A threonine set in a glycine-rich loop lay at the center of the site on this target, a peptidylprolyl isomerase from Emiliania huxleyi. The binder was an antibody Fv. No experimental measurements were used, so all structures and binding effects here are computational predictions.

Target: EGDGKTFPSHGDALTVHYTGRLAKSDEVFDNSRERAPFSFTLGAGTVIRGWELGVASMSLGQRATLSISAEAAYGRKGCDQRGNASGTGFIPPNAALIFDVELLDIN

Starting design: VH: EVHLQQSGPELVKPGASVKMSCKTSGYDFLDHAIHWMKQSHGKSLEWIGGILPFNGETTYNQKFKVRATLTVGRSSSTAYMDLRSLTSEDSAVYYCVRLGIGPIGAFDVWGAGTTVTVSS VL: DIVLTQSPGSLTVSLGQRATISCRASESVKNASGNLLHWYQQKPGQSPKLLIYRVSNLAFGIPARFNGSGSGTDFALTINPVEADDVATYFCQQNLGLKYTFGGGTKLEIK

Numbering runs sequentially along each chain, rather than by an antibody scheme. Binder residues are marked heavy or light, and unmarked ones in contact descriptions belong to the target. At the start, heavy CDR-H3 lay along that threonine, T46, the heavy CDR-H1 and CDR-H2 loops met R49, and the light chain covered F38, S39 and T41. Each trial changed the template, meaning the best design so far.

In trial 1, predicted affinity for heavy G102R went up sharply. The CDR-H3 glycine had offered only a backbone hydrogen bond to T46. Arginine kept it, lay against F38, hydrogen-bonded to Y18 and formed a salt bridge with D30. A long side chain with a charged tip apparently suited this aromatic and acidic patch, despite the like charge of R35 nearby. This became the template.

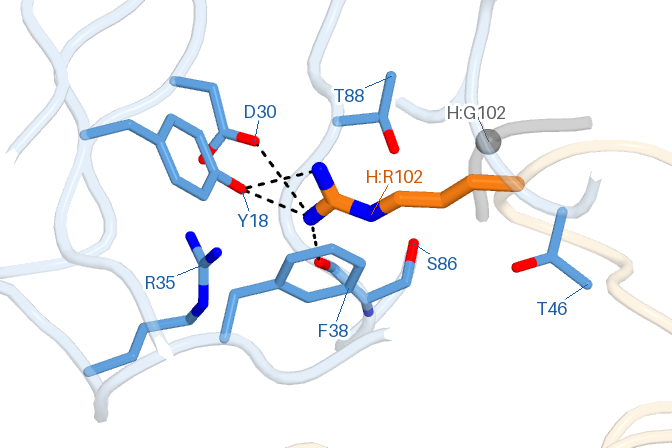
Heavy G102R with target Y18, D30, R35, F38 and T46, the old side chain in gray, the new in orange and the target's residues in blue. These views use one predicted model apiece and draw its polar contacts as dashes; a bond that most other predictions lack is treated as absent in the text.

Trial 2, heavy G105A/light N95K, brought a decline in predicted affinity. The CDR-H3 alanine rested on T46, which glycine had only grazed, while the CDR-L3 lysine brushed T41, A44 and T46. A charge beside these neutral residues may have been costly, but neither change was tested alone.

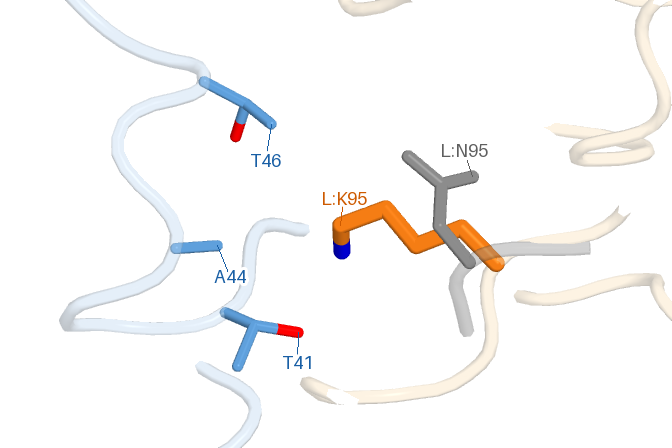
Light N95K with target T41, A44 and T46.

In trial 3, the model said heavy G105I/light G97P greatly weakened the interface. Isoleucine settled against T46 and the CDR-L3 proline against T41, but heavy L99 lost T46, light N31 lost S39 and light S33 lost F38. A branched side chain and a rigid ring, each replacing a flexible glycine, may have displaced their neighbors.

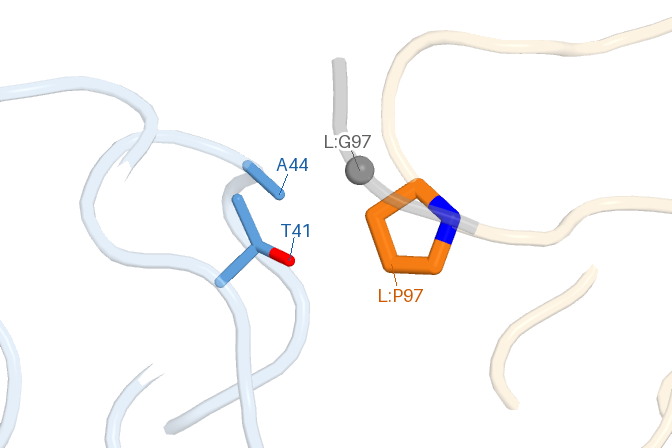
Light G97P with target T41 and A44.

The heavy D31F/light L98V variant of trial 4 was predicted to be a much weaker binder. In the template, heavy D31 in CDR-H1 formed a salt bridge with R49, and light L98 in CDR-L3 nestled among H10, G11, T41 and A44. The variant could not be placed reliably, so its contacts could not explain the loss.

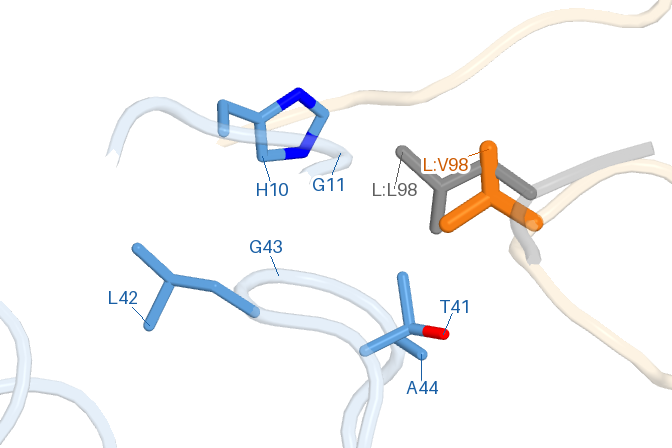
Light L98V with target H10, G11, T41 and A44.

In trial 5, heavy G26W/R102S performed worse than the template in the prediction. Serine retained F38 and the backbone bond to T46 but made no link to Y18 or D30, probably for lack of reach. The CDR-H1 tryptophan found no lasting partner, where glycine had skimmed K77.

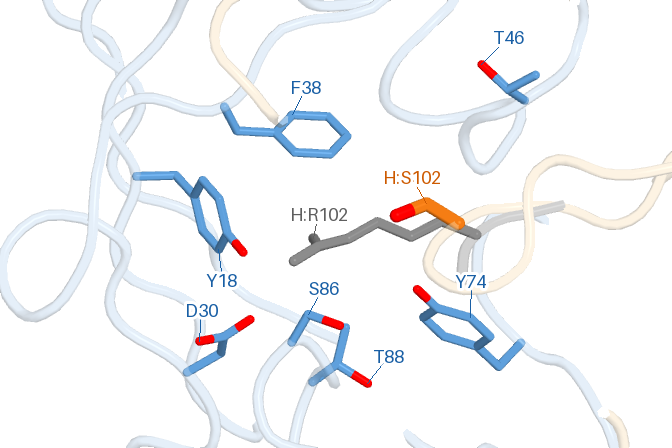
Heavy R102S with target Y18, D30, F38, T46 and Y74.

Predicted affinity for heavy R102N/I104L, trial 6, went down. Asparagine touched F38 and added a hydrogen bond to the T46 backbone, but it too missed Y18 and D30. Heavy position 104 had no persistent contact with either side chain, making the lost arginine the likelier cause.

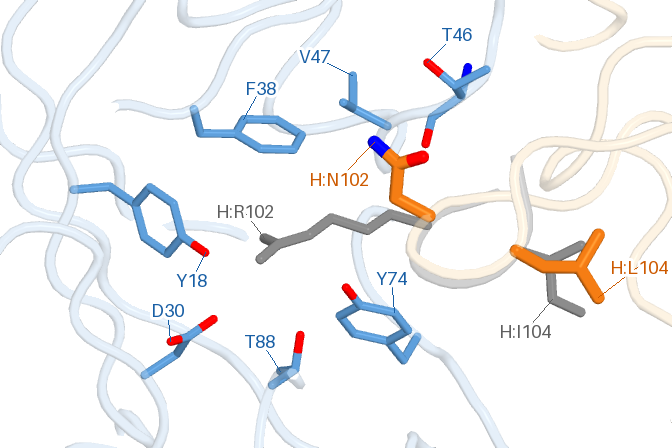
Heavy R102N/I104L with target Y18, D30, F38 and T46.

Trial 7, light A32I, showed no real departure from the template's predicted affinity. The CDR-L1 isoleucine leaned on P37 and S39, which alanine had only brushed. Extra hydrophobic contact here seemed to count for little, and the change was not kept.

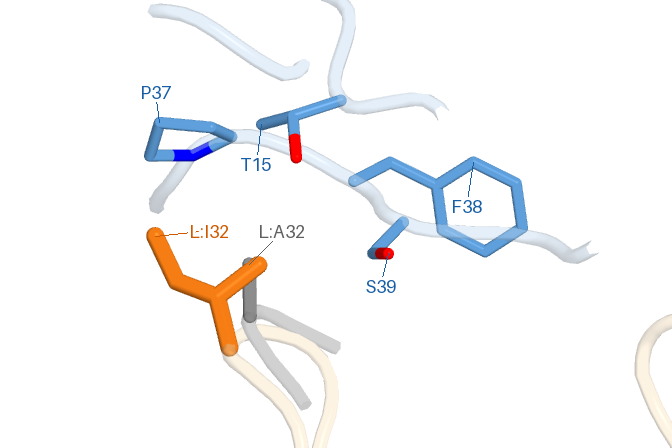
Light A32I with target T15, P37 and S39.

For trial 8, the model said heavy D31S/H32N strengthened the interface. Serine gave up the salt bridge to R49 and just reached E71, while heavy position 32 stayed clear of the target. Elsewhere, heavy D28 paired with R49 and heavy P103 met C79. Removing an acid near E71 may have eased repulsion while heavy D28 served R49, though neither change was isolated. Both entered the template.

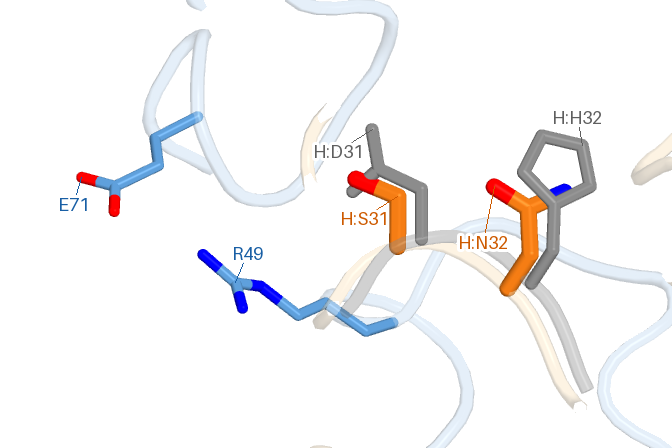
Heavy D31S/H32N with target R49 and E71.

The heavy D28I/light S33M variant of trial 9 was computed to bind far more weakly. Isoleucine traded the R49 salt bridge for contact with E71, a poor match for a nonpolar group. Methionine spread across F38, S39 and F40 but lacked serine's hydrogen bond to the S39 backbone, and light N31 also lost S39. Added bulk apparently could not replace these polar links.

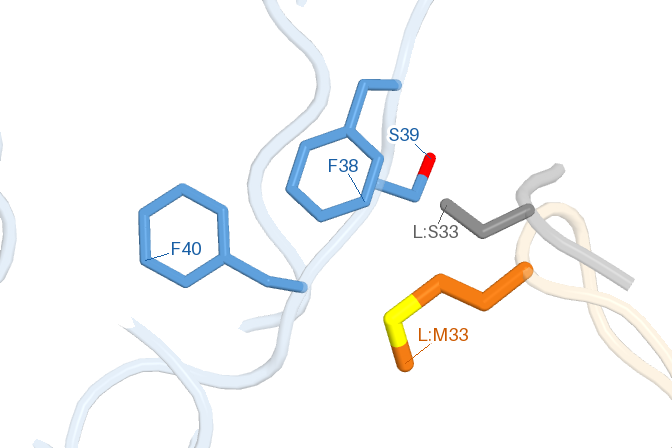
Light S33M with target F38, S39 and F40.

In trial 10, heavy L99W/light L98W performed far worse in the prediction. The heavy leucine had rested on T46, and the light one on G11, T41 and A44. No dependable arrangement emerged with the tryptophans, so crowding against these small residues was only a plausible explanation.

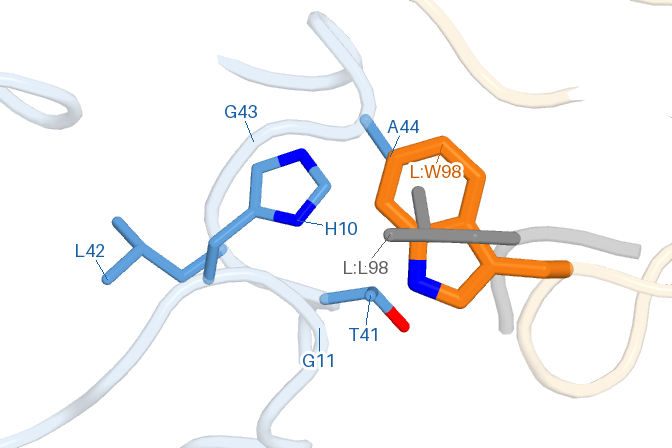
Light L98W with target H10, G11, T41 and A44.

Predicted affinity for heavy G105Q/light A59E, trial 11, went up. Glutamine lay against T46, while heavy L99 loosened from it and heavy R102 lost its D30 salt bridge. Light position 59, in CDR-L2, had no regular target contact before or after. Alanine and isoleucine at heavy 105 had also reached T46, in variants that lost ground, so that contact alone did not explain the gain. Both changes were carried forward.

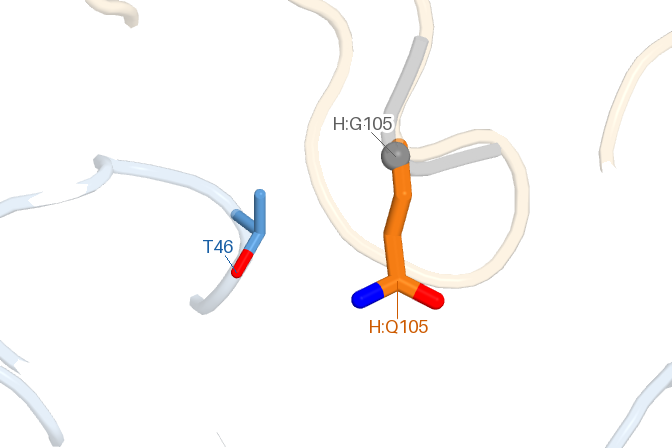
Heavy G105Q with target T46.

Trial 12 put light A32I on the new template, with essentially no shift in predicted affinity. Isoleucine again covered P37 and S39, while heavy R102 lost a hydrogen bond to the S86 backbone. Alanine was retained.

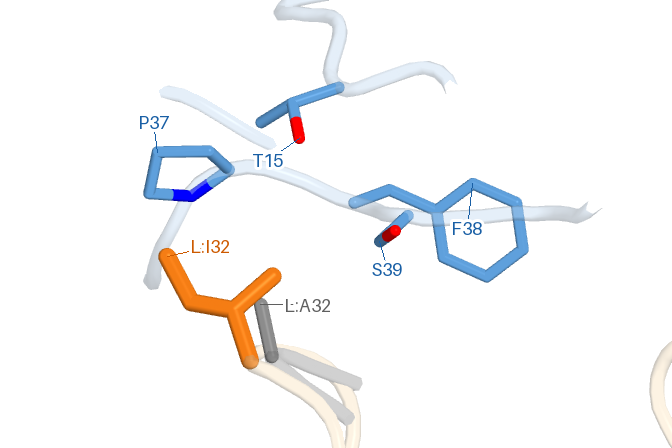
Light A32I with target T15, P37 and S39.

In trial 13, the model said heavy E57I left the interface about as strong. The CDR-H2 glutamate had lain against H10, which isoleucine hardly reached. That contact seemed dispensable, though the template stayed unchanged.

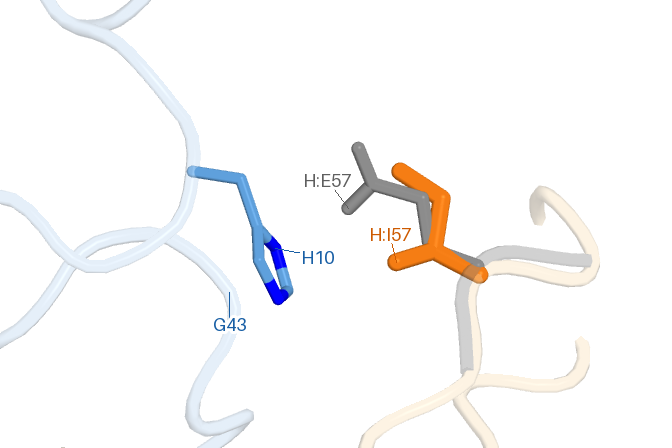
Heavy E57I with target H10 and G43.

The light R54I/G97K variant of trial 14 was a weaker binder by prediction. Isoleucine could not supply the hydrogen bond from the CDR-L2 arginine to S86, and lysine only skirted A13, T41 and N107. The lost bond or the new charge could have been responsible.

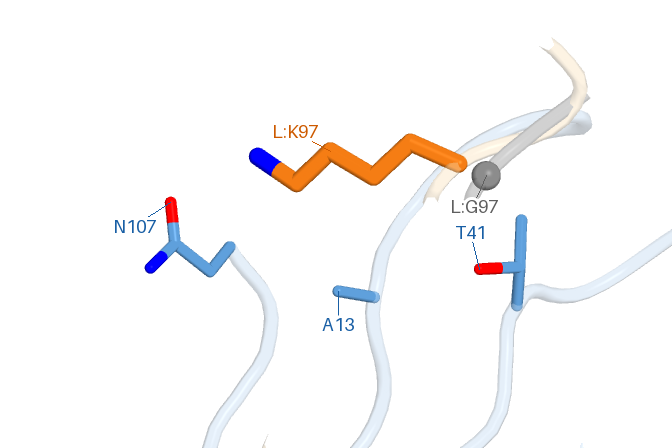
Light G97K with target A13, T41 and N107.

In trial 15, heavy R102G/Q105G performed far worse than the template in the model. Heavy position 102 kept its backbone bond to T46 but lost Y18, F38, Y74 and S86. Heavy 105 drew away from T46, and heavy L99 regaining that contact did not compensate. Together with trial 1, this suggested the arginine mattered even without a steady D30 salt bridge.

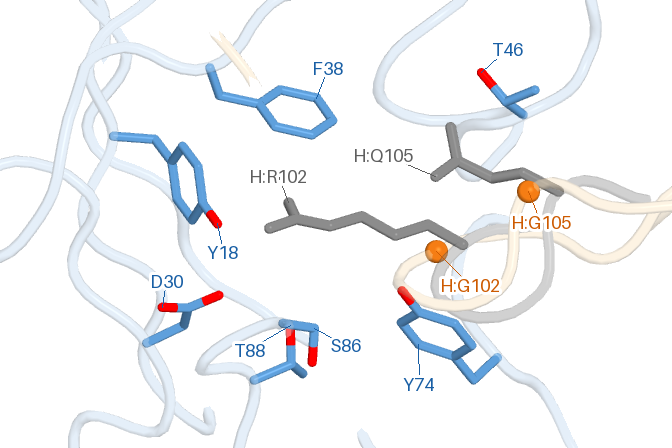
Heavy R102G/Q105G with target Y18, D30, F38, T46, Y74 and S86.

Predicted affinity for heavy F29L, trial 16, stayed about the same. Neither CDR-H1 side chain engaged the target. Heavy R102 regained D30 and released the S86 backbone, perhaps an even exchange. The change was not adopted.

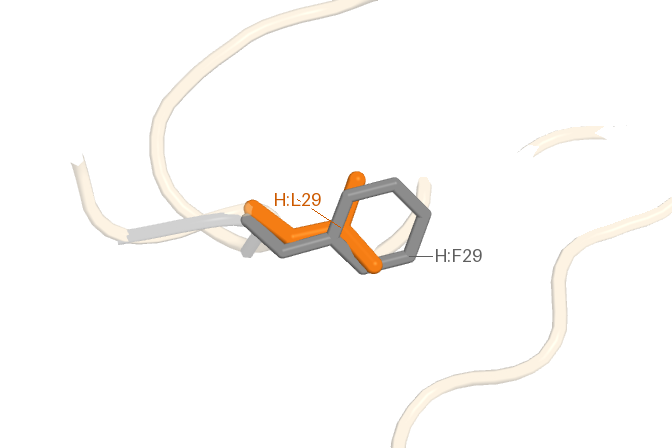
Heavy F29L, with no target residue close enough to be drawn.

Trial 17, heavy L99Y/light F60Y, gave a steep decline in predicted affinity. The heavy tyrosine pressed on G45 and T46 and hydrogen-bonded to T46, where leucine had made only glancing contact. Light position 60 remained off the target. The contacts did not account for the loss, though, as with tryptophan, a ring at heavy 99 may have been too bulky.

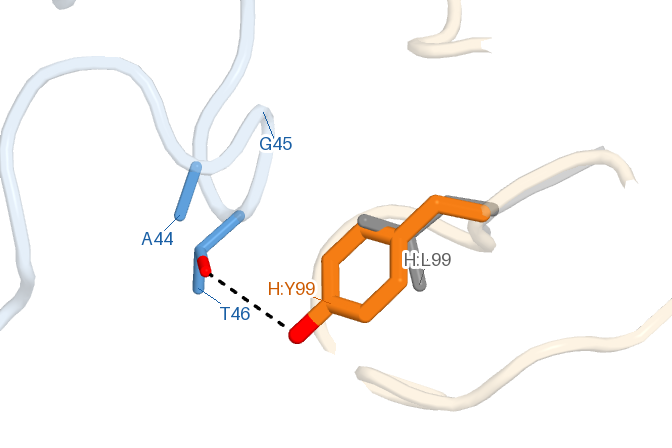
Heavy L99Y with target A44, G45 and T46.

The best design was the template from trial 11, carrying heavy D31S/H32N/G102R/G105Q and light A59E. It was predicted to bind far better than the start, with a confidently modelled interface.

Final design: VH: EVHLQQSGPELVKPGASVKMSCKTSGYDFLSNAIHWMKQSHGKSLEWIGGILPFNGETTYNQKFKVRATLTVGRSSSTAYMDLRSLTSEDSAVYYCVRLGIRPIQAFDVWGAGTTVTVSS VL: DIVLTQSPGSLTVSLGQRATISCRASESVKNASGNLLHWYQQKPGQSPKLLIYRVSNLEFGIPARFNGSGSGTDFALTINPVEADDVATYFCQQNLGLKYTFGGGTKLEIK

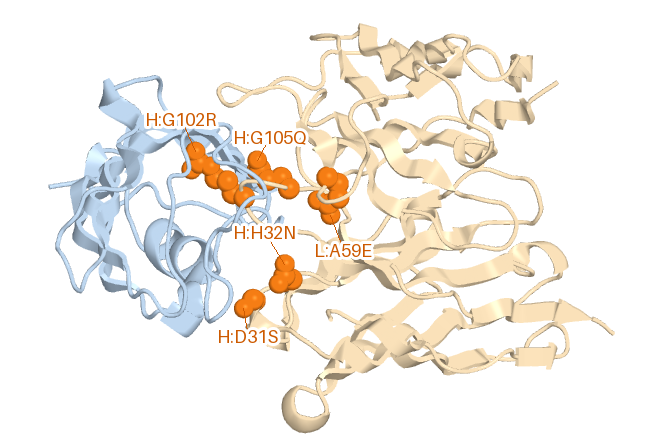
The whole final complex, with the target in pale blue, the binder in pale orange and side chains that differ from the start as orange spheres.

Above all, the predictions favored arginine at heavy 102, long enough to cross F38 and reach Y18 while its backbone bonded to T46. Beside it, hydrophobic heavy I101 covered T46, V47, I48 and Y74, and heavy F54 covered R49, E52 and L53, although neither was varied. On the evidence of paired changes, the predictions also favored glutamine at heavy 105, an acid at heavy 28 for R49, small polar residues at heavy 31 and 32, serine at light 33 for the S39 backbone, arginine at light 54 for S86, and leucine at light 98.

The predictions disfavored short side chains at heavy 102 and, less certainly, large rings at heavy 99 or light 98, lysine at light 95 or 97, and proline at light 97. Hydrophobic replacements at light 32, heavy 29 and heavy 57 made little computed difference.